# Editing a minibinder against a bacterial nucleotidyl transferase domain

Target, a bacterial polymerase nucleotidyl transferase domain-containing protein: MKRDEVLAIVAKHQGELQAMGVKSLALFGSVARDEAKPDSDVDFLVEFDDRPIGLFDVSRVRLYLEDVLGCSVDMGSPDSLKPYLRDRVLKEAICAF

Starting binder, 63 residues: SLDAIVDALRDYALEMFGLNADEDLKEFKKVAESFGGPSDESLKDKPVYRDLFKVGKKWLARQ

This is the structural model for those sequences.
Amino acid sequence: MKRDEVLAIVAKHQGELQAMGVKSLALFGSVARDEAKPDSDVDFLVEFDDRPIGLFDVSRVRLYLEDVLGCSVDMGSPDSLKPYLRDRVLKEAICAF
Amino acid sequence: SLDAIVDALRDYALEMFGLNADEDLKEFKKVAESFGGPSDESLKDKPVYRDLFKVGKKWLARQ
């Protein structure tokens, strides 16, 4: 999937994602670099609202994104990035909202 | 096994989100055991549980 297509779809669904507790969402990885292959995962950095969230909330958001994008999605918190990846990932990350 | 999936999900939650998933995984395991384990048909109507099985299996396979 192309970078701009992913960003457009996510922007259209911002309201529902925010209703599910997503504060911000940023695209990174091969899709963000427009280097994705047809079988590539779409990689997101996600931040949730300041309410308690759990593993079930993560799954709901991931499933929703997979449904609207029609492809596999991986997510992670920016605060959990390994130090050796942090600068690279944050440099290429593109805020969807 | 279910225990291996639960361990993988605990690591996934911590490593990817910084979450302590102990309480959620107690509930996950309880529900999975009430349906006779991770059988696909008993979990068909619980898409979140099915997704977590998929994520756990994928995470475990990478170890």

The site centred on a target helix bearing hydrophobic Leu55, Phe56, Val58 and Leu63 alongside polar Ser59, Arg60 and Arg62. Beside it, target strand residues Val46, Phe48, Met75 and Gly76 formed a nonpolar patch, with Asp74, Ser77 and Ser80 nearby. The binder met this surface with three helices and the loop following the first.

Every structure and effect reported here came from computational prediction, and none was measured. Each step edited the parent sequence, meaning the best design up to that point. All edits refer to binder residues.

## Helix 3 opposite target Phe56 and Arg60

In step 1, Asp40Glu + Val48Glu appeared to have little effect on predicted binding. Binder position 40, in a loop, made no lasting contact with either side chain. Val48 had rested on target Phe56, whereas the glutamate formed a salt bridge with target Arg60 and a backbone hydrogen bond to Ser59. Binder Glu27 and Phe28 also left target Phe56, so gains and losses may have cancelled. The edits were not kept.

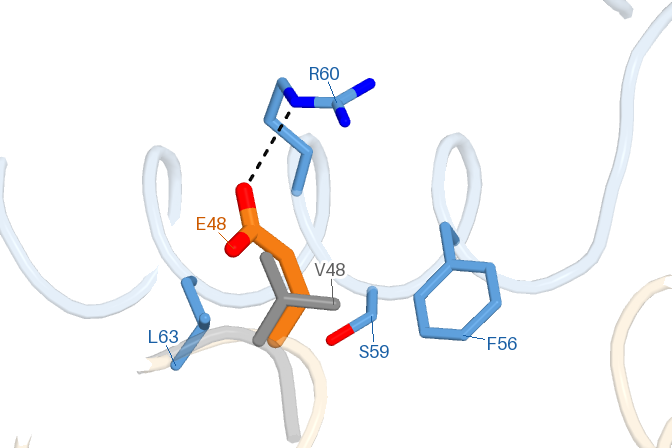
Val48Glu, with the old side chain in gray, the new one in orange, and target Phe56, Ser59, Arg60 and Leu63 in blue. Here and below, any dashes link polar atoms that lie close in one sampled model; the description keeps to bonds found in a majority of the models.

Step 2 introduced Glu27Leu + Pro47Leu + Val48Phe, and the predicted outcome for binding was a decline. The new phenylalanine extended from target Phe56 to Arg60 and Leu63. Binder position 47 stayed at the fringe of the site, while on helix 2, Leu27 only grazed target Phe56 and binder Phe28 lost it. More hydrophobic surface did not help here, though no single edit could be blamed.

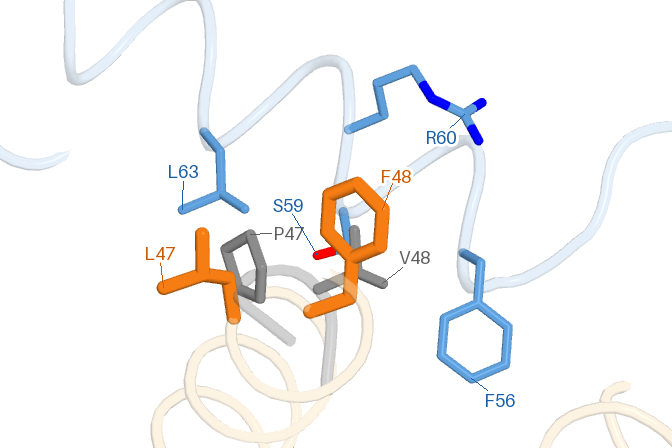
Val48Phe and Pro47Leu beside target Phe56, Ser59, Arg60 and Leu63.

For the Leu19Asp + Val48Leu variant of step 3, the prediction was weaker binding. Binder Leu48 kept target Phe56 and added Ser59 and Arg60. In the loop, however, Leu19 had covered target Ile53, and aspartate found no stable partner. Binder Met16 lost its backbone hydrogen bond with target Ser77, and binder Phe17 lost target Val46 and Met75. A charge beside this nonpolar surface probably unsettled the end of helix 1.

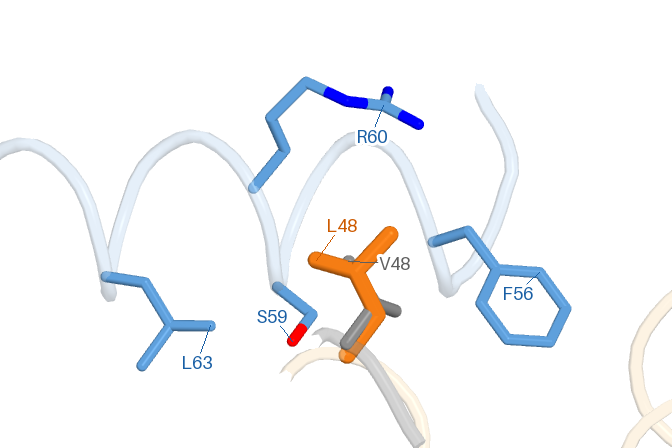
Val48Leu facing target Phe56, Ser59, Arg60 and Leu63.

In step 4, the Val48Thr + Tyr49Phe form was modelled to grip the target about as tightly as the parent sequence, which stayed in place. Binder position 49 still lay against target Phe56, suggesting that the ring needed no hydroxyl there. The threonine traded target Phe56 for Ser59 and Arg60, while binder Leu25, Glu27 and Phe28 lost their packing.

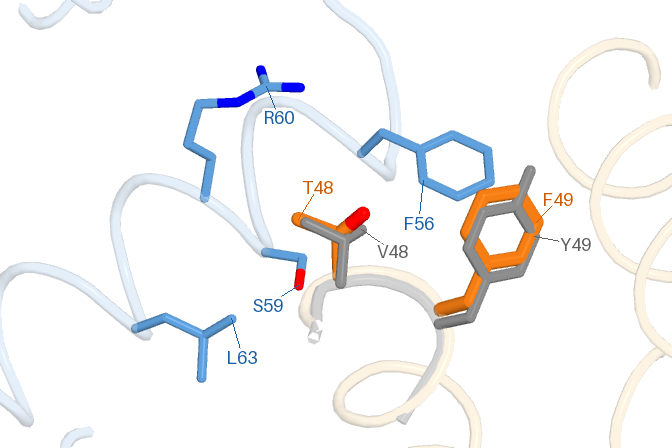
Val48Thr and Tyr49Phe with target Phe56, Ser59, Arg60 and Leu63.

## Helix 1 and the nonpolar surface around target Leu55

The predicted effect of Tyr12Ser + Phe17Tyr + Pro47Phe in step 5, judged against the parent sequence, was neutral. Binder Tyr17 retained the phenylalanine's contacts, reached target Phe48 and hydrogen-bonded to the backbone of target Met75. The short serine gave up target Leu55, and binder Phe47 remained peripheral. Helix 2 again lost some contact with target Phe56, so any benefit at position 17 may have been offset.

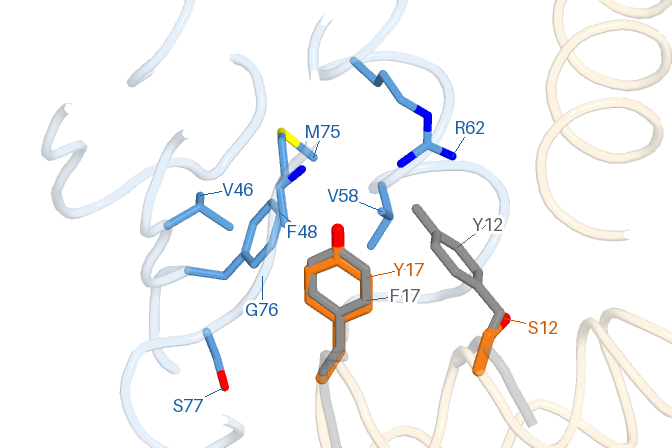
Phe17Tyr and Tyr12Ser among target Val46, Phe48, Val58, Arg62 and Met75.

In step 6, Leu9Phe + Glu27Met was expected to lower affinity sharply. Binder Leu9 had sat against target Leu55, and binder Glu27 against target Phe56. The variant could not be placed reliably on the target, leaving no new contacts to interpret. Crowding by the rigid ring at position 9 was one possible cause.

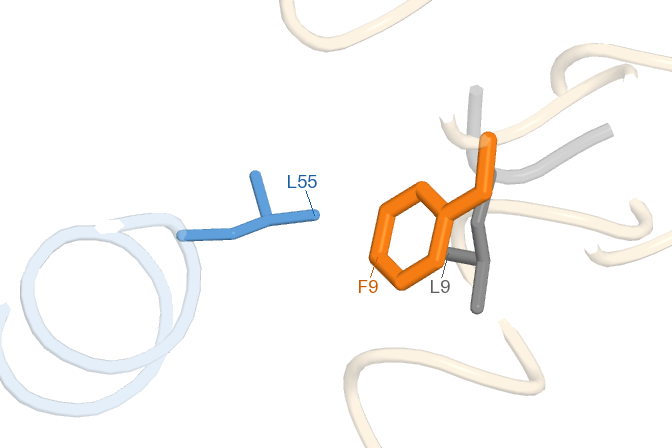
Leu9Phe near target Leu55.

Phe17Met + Leu19Val + Lys54Arg, in step 7, appeared to leave predicted binding much as it was. Flexible methionine covered most of the same nonpolar patch, touching target Phe48 in place of Val46. Binder position 19 shifted from target Ile53 to Val58. The new arginine paired with target Glu66 but, like the lysine, remained near the positive charge of target Arg62. The patch seemed to accept more than one hydrophobic shape.

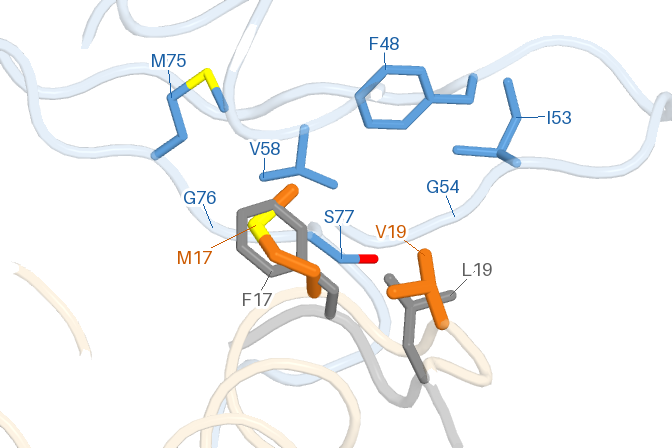
Phe17Met and Leu19Val with target Phe48, Ile53, Val58, Met75 and Gly76.

Step 8 made the edits Ala13Phe + Leu19Ile, with no real change in computed binding. Alanine had scarcely reached target Leu55, whereas the new ring lay against both Leu55 and Val58. In exchange, binder Tyr12 lost target Leu55, and the isoleucine only brushed target Ile53. Packing seemed to have been redistributed more than increased.

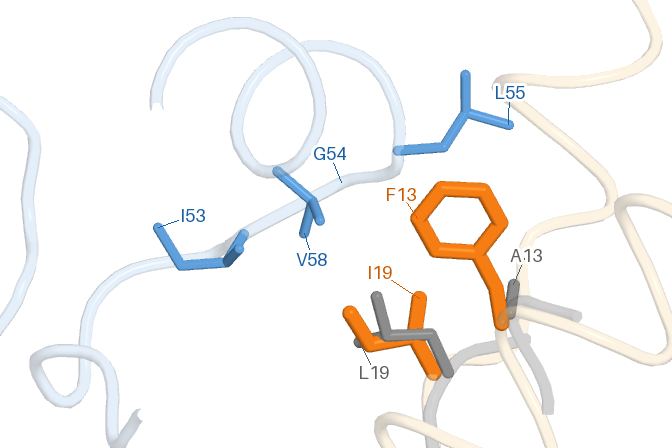
Leu19Ile and Ala13Phe beside target Ile53, Gly54, Leu55 and Val58.

## Around target Leu55, Ser59 and Arg62

Step 9 tested Leu9Phe + Asp51Glu, and this variant was predicted to bind far worse. Binder Asp51 had made a hydrogen bond to target Ser59 and a salt bridge with Arg62, but the variant gave no trustworthy arrangement for comparison. Leu9Phe was shared with step 6, which made excess bulk beside target Leu55 the likelier cause, although that edit was never tested alone.

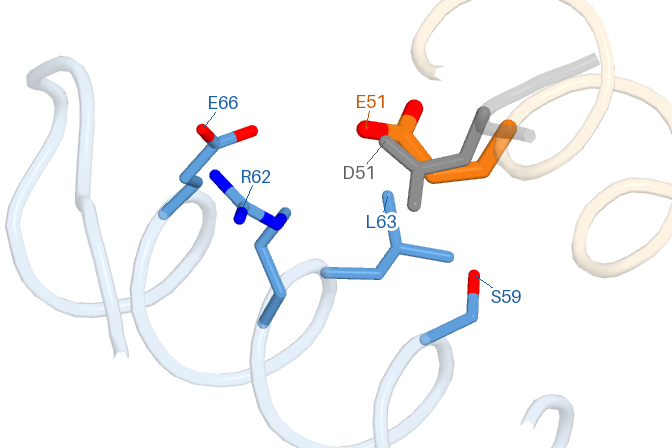
Asp51Glu near target Ser59, Arg62, Leu63 and Glu66.

The Phe28Tyr + Val55Glu + Lys58Asn form in step 10 held the target about as tightly in the prediction. Binder Glu55 formed a salt bridge with target Arg62, which valine had hardly reached. The tyrosine stayed on target Phe56, the asparagine lost a marginal contact with target Asp41, and binder Leu25 came off target Leu55. The added charge pair brought no net gain in this combination.

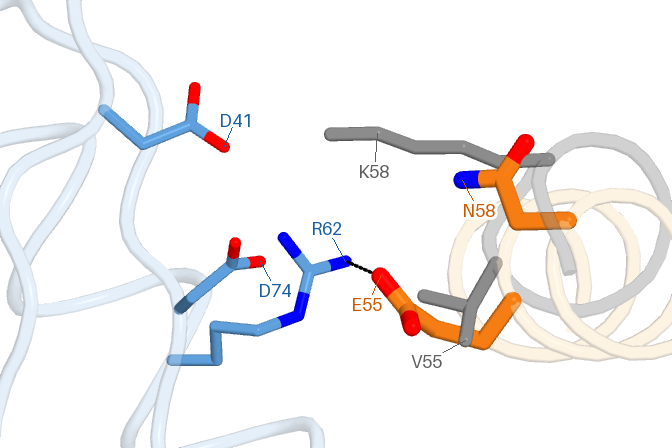
Val55Glu and Lys58Asn with target Asp41, Arg62 and Asp74.

Against the parent sequence, the computed effect of Met16Asn + Asp51Asn in step 11 was neutral. Binder position 16 kept its bond to target Ser77, which used only backbone atoms. Binder Asn51 lost the salt bridge but hydrogen-bonded to target Ser59 and Arg62, suggesting that a neutral polar group could stand in for the acid.

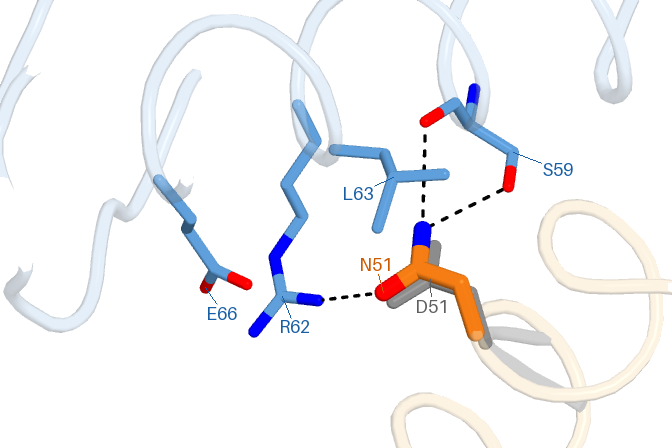
Asp51Asn facing target Ser59, Arg62, Leu63 and Glu66.

In step 12, Asp51Thr + Lys54Leu was expected to leave affinity intact. Threonine simply leaned on target Arg62, without the aspartate's polar bonds. Leucine made no persistent contact but removed a positive charge from beside that arginine. Reduced repulsion may have balanced the lost attraction, or neither may have mattered much.

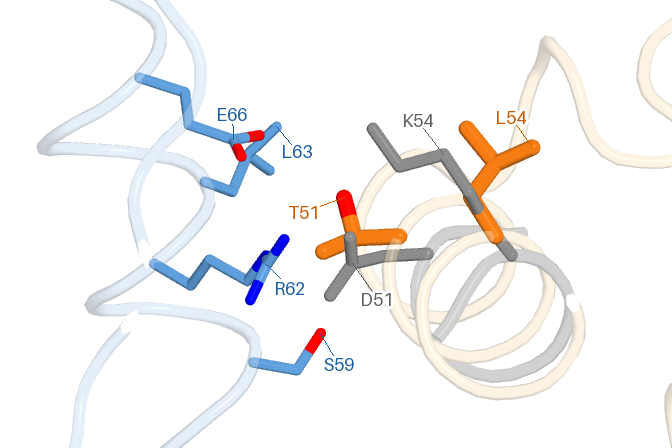
Asp51Thr and Lys54Leu beside target Ser59, Arg62, Leu63 and Glu66.

## The charged rim at target Arg60, Arg62 and Asp74

Met16Asn + Val48Glu, in step 13, appeared to make little difference to modelled binding. The asparagine preserved the backbone bond with target Ser77. As in step 1, the glutamate paired with target Arg60 while binder positions 27, 28 and 48 withdrew from target Phe56. The starting design was still the parent sequence.

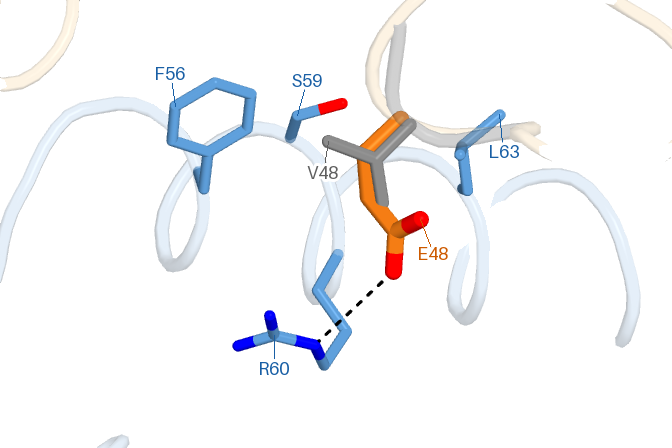
Val48Glu with target Phe56, Ser59, Arg60 and Leu63.

Step 14 introduced Met16Arg + Phe35Ile + Val48Glu, and the predicted outcome was an improvement. Binder Arg16 kept the bond to target Ser77, lay along Gly76 and formed a salt bridge with Asp74. Binder Glu48 again paired with target Arg60, while position 35, on helix 2, had no stable contact before or after. The complementary charges offered an explanation, but Val48Glu had already appeared in neutral variants, and an indirect effect of Phe35Ile was possible. All three edits passed into the parent sequence.

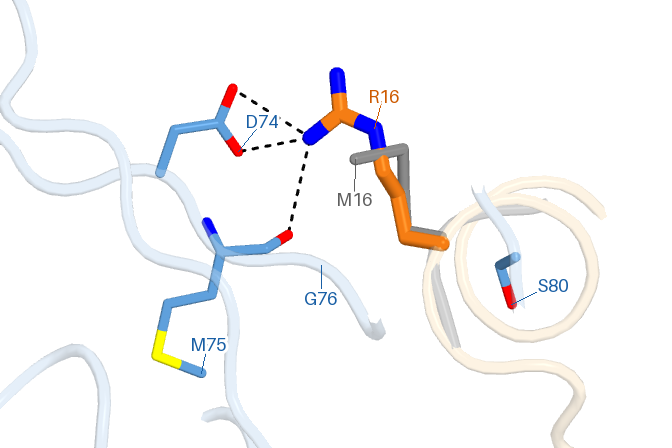
Met16Arg beside target Asp74, Met75, Gly76 and Ser80.

For Leu14Ile + Arg16Met in step 15, the prediction was about the same binding as the new parent sequence. Binder position 14 only skimmed target Ser80 either way. Restoring methionine removed the salt bridge with target Asp74 and kept the backbone bond, which argued against that bridge alone explaining the previous gain. The parent sequence retained Arg16.

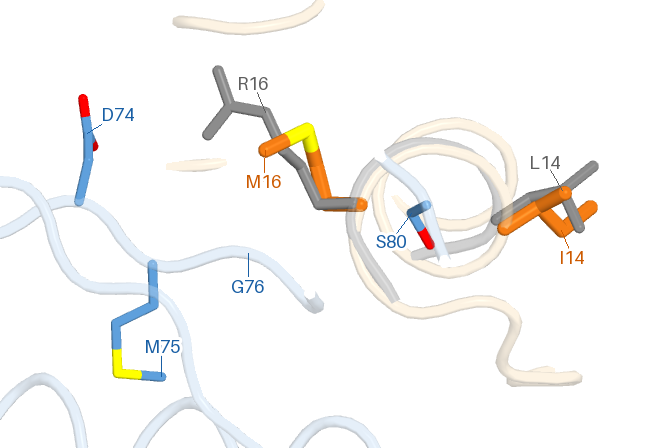
Arg16Met and Leu14Ile near target Asp74, Met75, Gly76 and Ser80.

In step 16, the Tyr12Ala + Val55Glu + Lys58Arg form was predicted to grip less tightly. Alanine lost the tyrosine's contact with target Leu55, and the glutamate paired with target Arg62. Binder Arg58 exchanged target Asp41 for Asp74 and bonded to the Val73 backbone, but also approached the like charge of target Arg62. Binder Glu48 moved off target Ser59 and Arg60 onto Phe56. Since Val55Glu and a small residue at 12 had been tolerated earlier, suspicion fell on Lys58Arg or the combination.

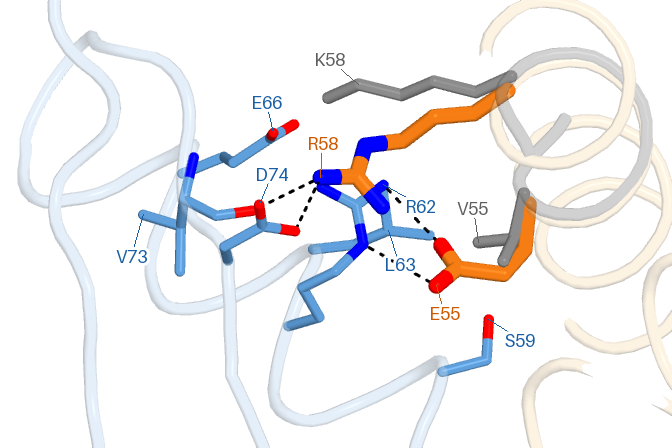
Lys58Arg and Val55Glu with target Arg62, Glu66, Val73 and Asp74, the old binder superimposed on the new pose.

## Target Leu55, Phe56 and the neighbouring strand

The computed effect of Leu25Ala + Phe53Tyr in step 17 was an improvement in binding over the parent sequence. Alanine largely withdrew from target Leu55, and binder position 53 had no regular contact with either ring. Elsewhere, binder Leu9 replaced Tyr12 against target Leu55, binder Phe17 gained target Phe48, and binder Leu19 gained target Gly54. The edited residues' own contacts did not explain the gain, though the helices may have settled differently. Both edits were carried forward.

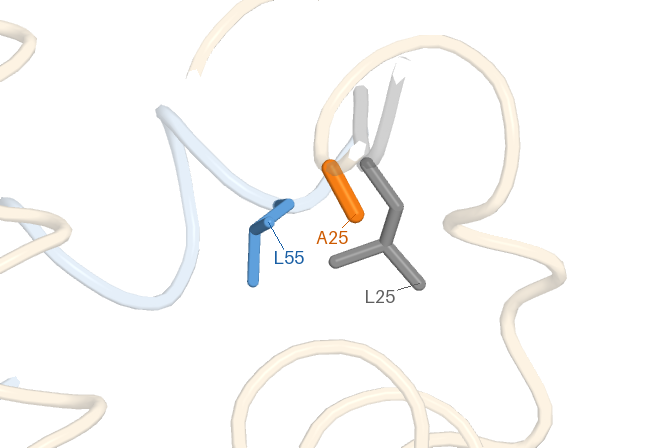
Leu25Ala next to target Leu55.

In step 18, Arg16Tyr + Glu48Phe + Leu52Lys was expected to lower affinity greatly. The tyrosine lost the links to target Asp74 and Ser77, though it bonded to Ser80. Binder Leu52 had nestled against target Leu55 and Phe56, whereas lysine made only glancing contact, and binder Asp24 and Tyr49 also left target Phe56. Broader packing by the new phenylalanine did not compensate. A charge in this nonpolar centre was plausibly costly, but its share could not be separated.

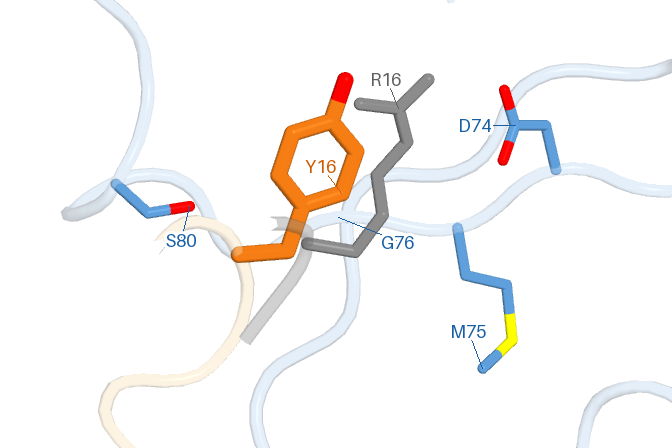
Arg16Tyr with target Asp74, Met75, Gly76 and Ser80.

Arg16Tyr + Ala25Gln, in step 19, appeared to impair predicted binding severely. The tyrosine kept the backbone bond with target Ser77 but lost Asp74 and Gly76, and the glutamine found no steady partner. Binder Leu9 left target Leu55, and binder Phe17 left target Phe48. Arg16Tyr was shared with step 18, yet methionine had lacked the same salt bridge without penalty. The bulky ring, or the accompanying edits, therefore seemed likelier causes than the lost charge.

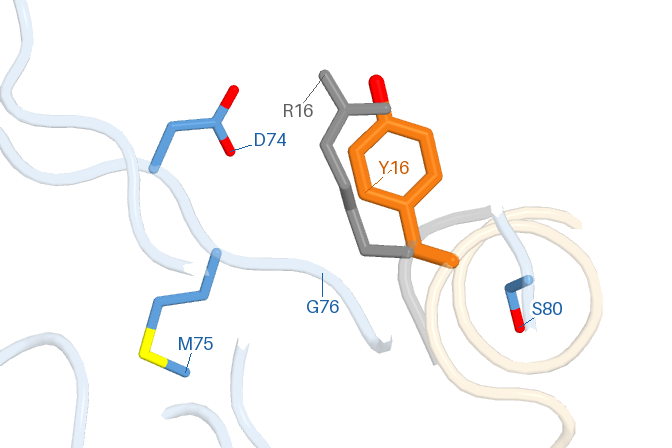
Arg16Tyr facing target Asp74, Met75, Gly76 and Ser80.

## The whole interface

The best design came from step 17 and carried Met16Arg + Leu25Ala + Phe35Ile + Val48Glu + Phe53Tyr. It was predicted to bind far better than the start, with a confidently modelled interface.

Final binder: SLDAIVDALRDYALERFGLNADEDAKEFKKVAESIGGPSDESLKDKPEYRDLYKVGKKWLARQ

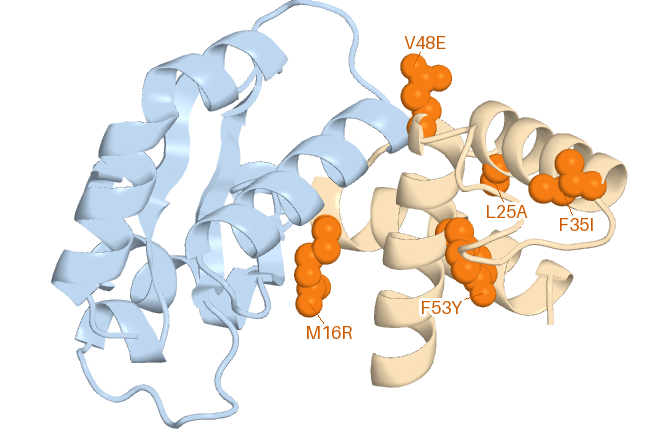
The final complex, with the target in pale blue, the binder in pale orange and side chains that differ from the start as orange spheres.

The predictions favored a nonpolar centre. Binder Leu9, Ala21 and Leu52 covered target Leu55, whose backbone was hydrogen-bonded by binder Asp24. Binder Asp24, Glu48, Tyr49 and Leu52 surrounded target Phe56. Binder position 17 suited a large, mostly hydrophobic side chain (phenylalanine, tyrosine or methionine) on the strand patch, and position 19 an aliphatic one. The backbones of binder residues 16 and 18 secured this segment to target Ser77 and Ser80. Alanine at binder position 25 was favored together with tyrosine at 53.

At the rim, the favored design matched charges: binder Arg16 with target Asp74, binder Lys58 with target Glu66, and binder Arg62 with target Asp41 and Asp74. Individual salt bridges were poor guides, however, since several came or went with little predicted effect, and binder position 51 accepted neutral polar residues.

The edits to avoid, each inferred from combinations, were aromatic rings at binder positions 9 and 16, aspartate at 19 and lysine at 52. Overall, the predictions favored keeping uncrowded hydrophobic packing around target Leu55 and the strand patch, with added charges left to the edges.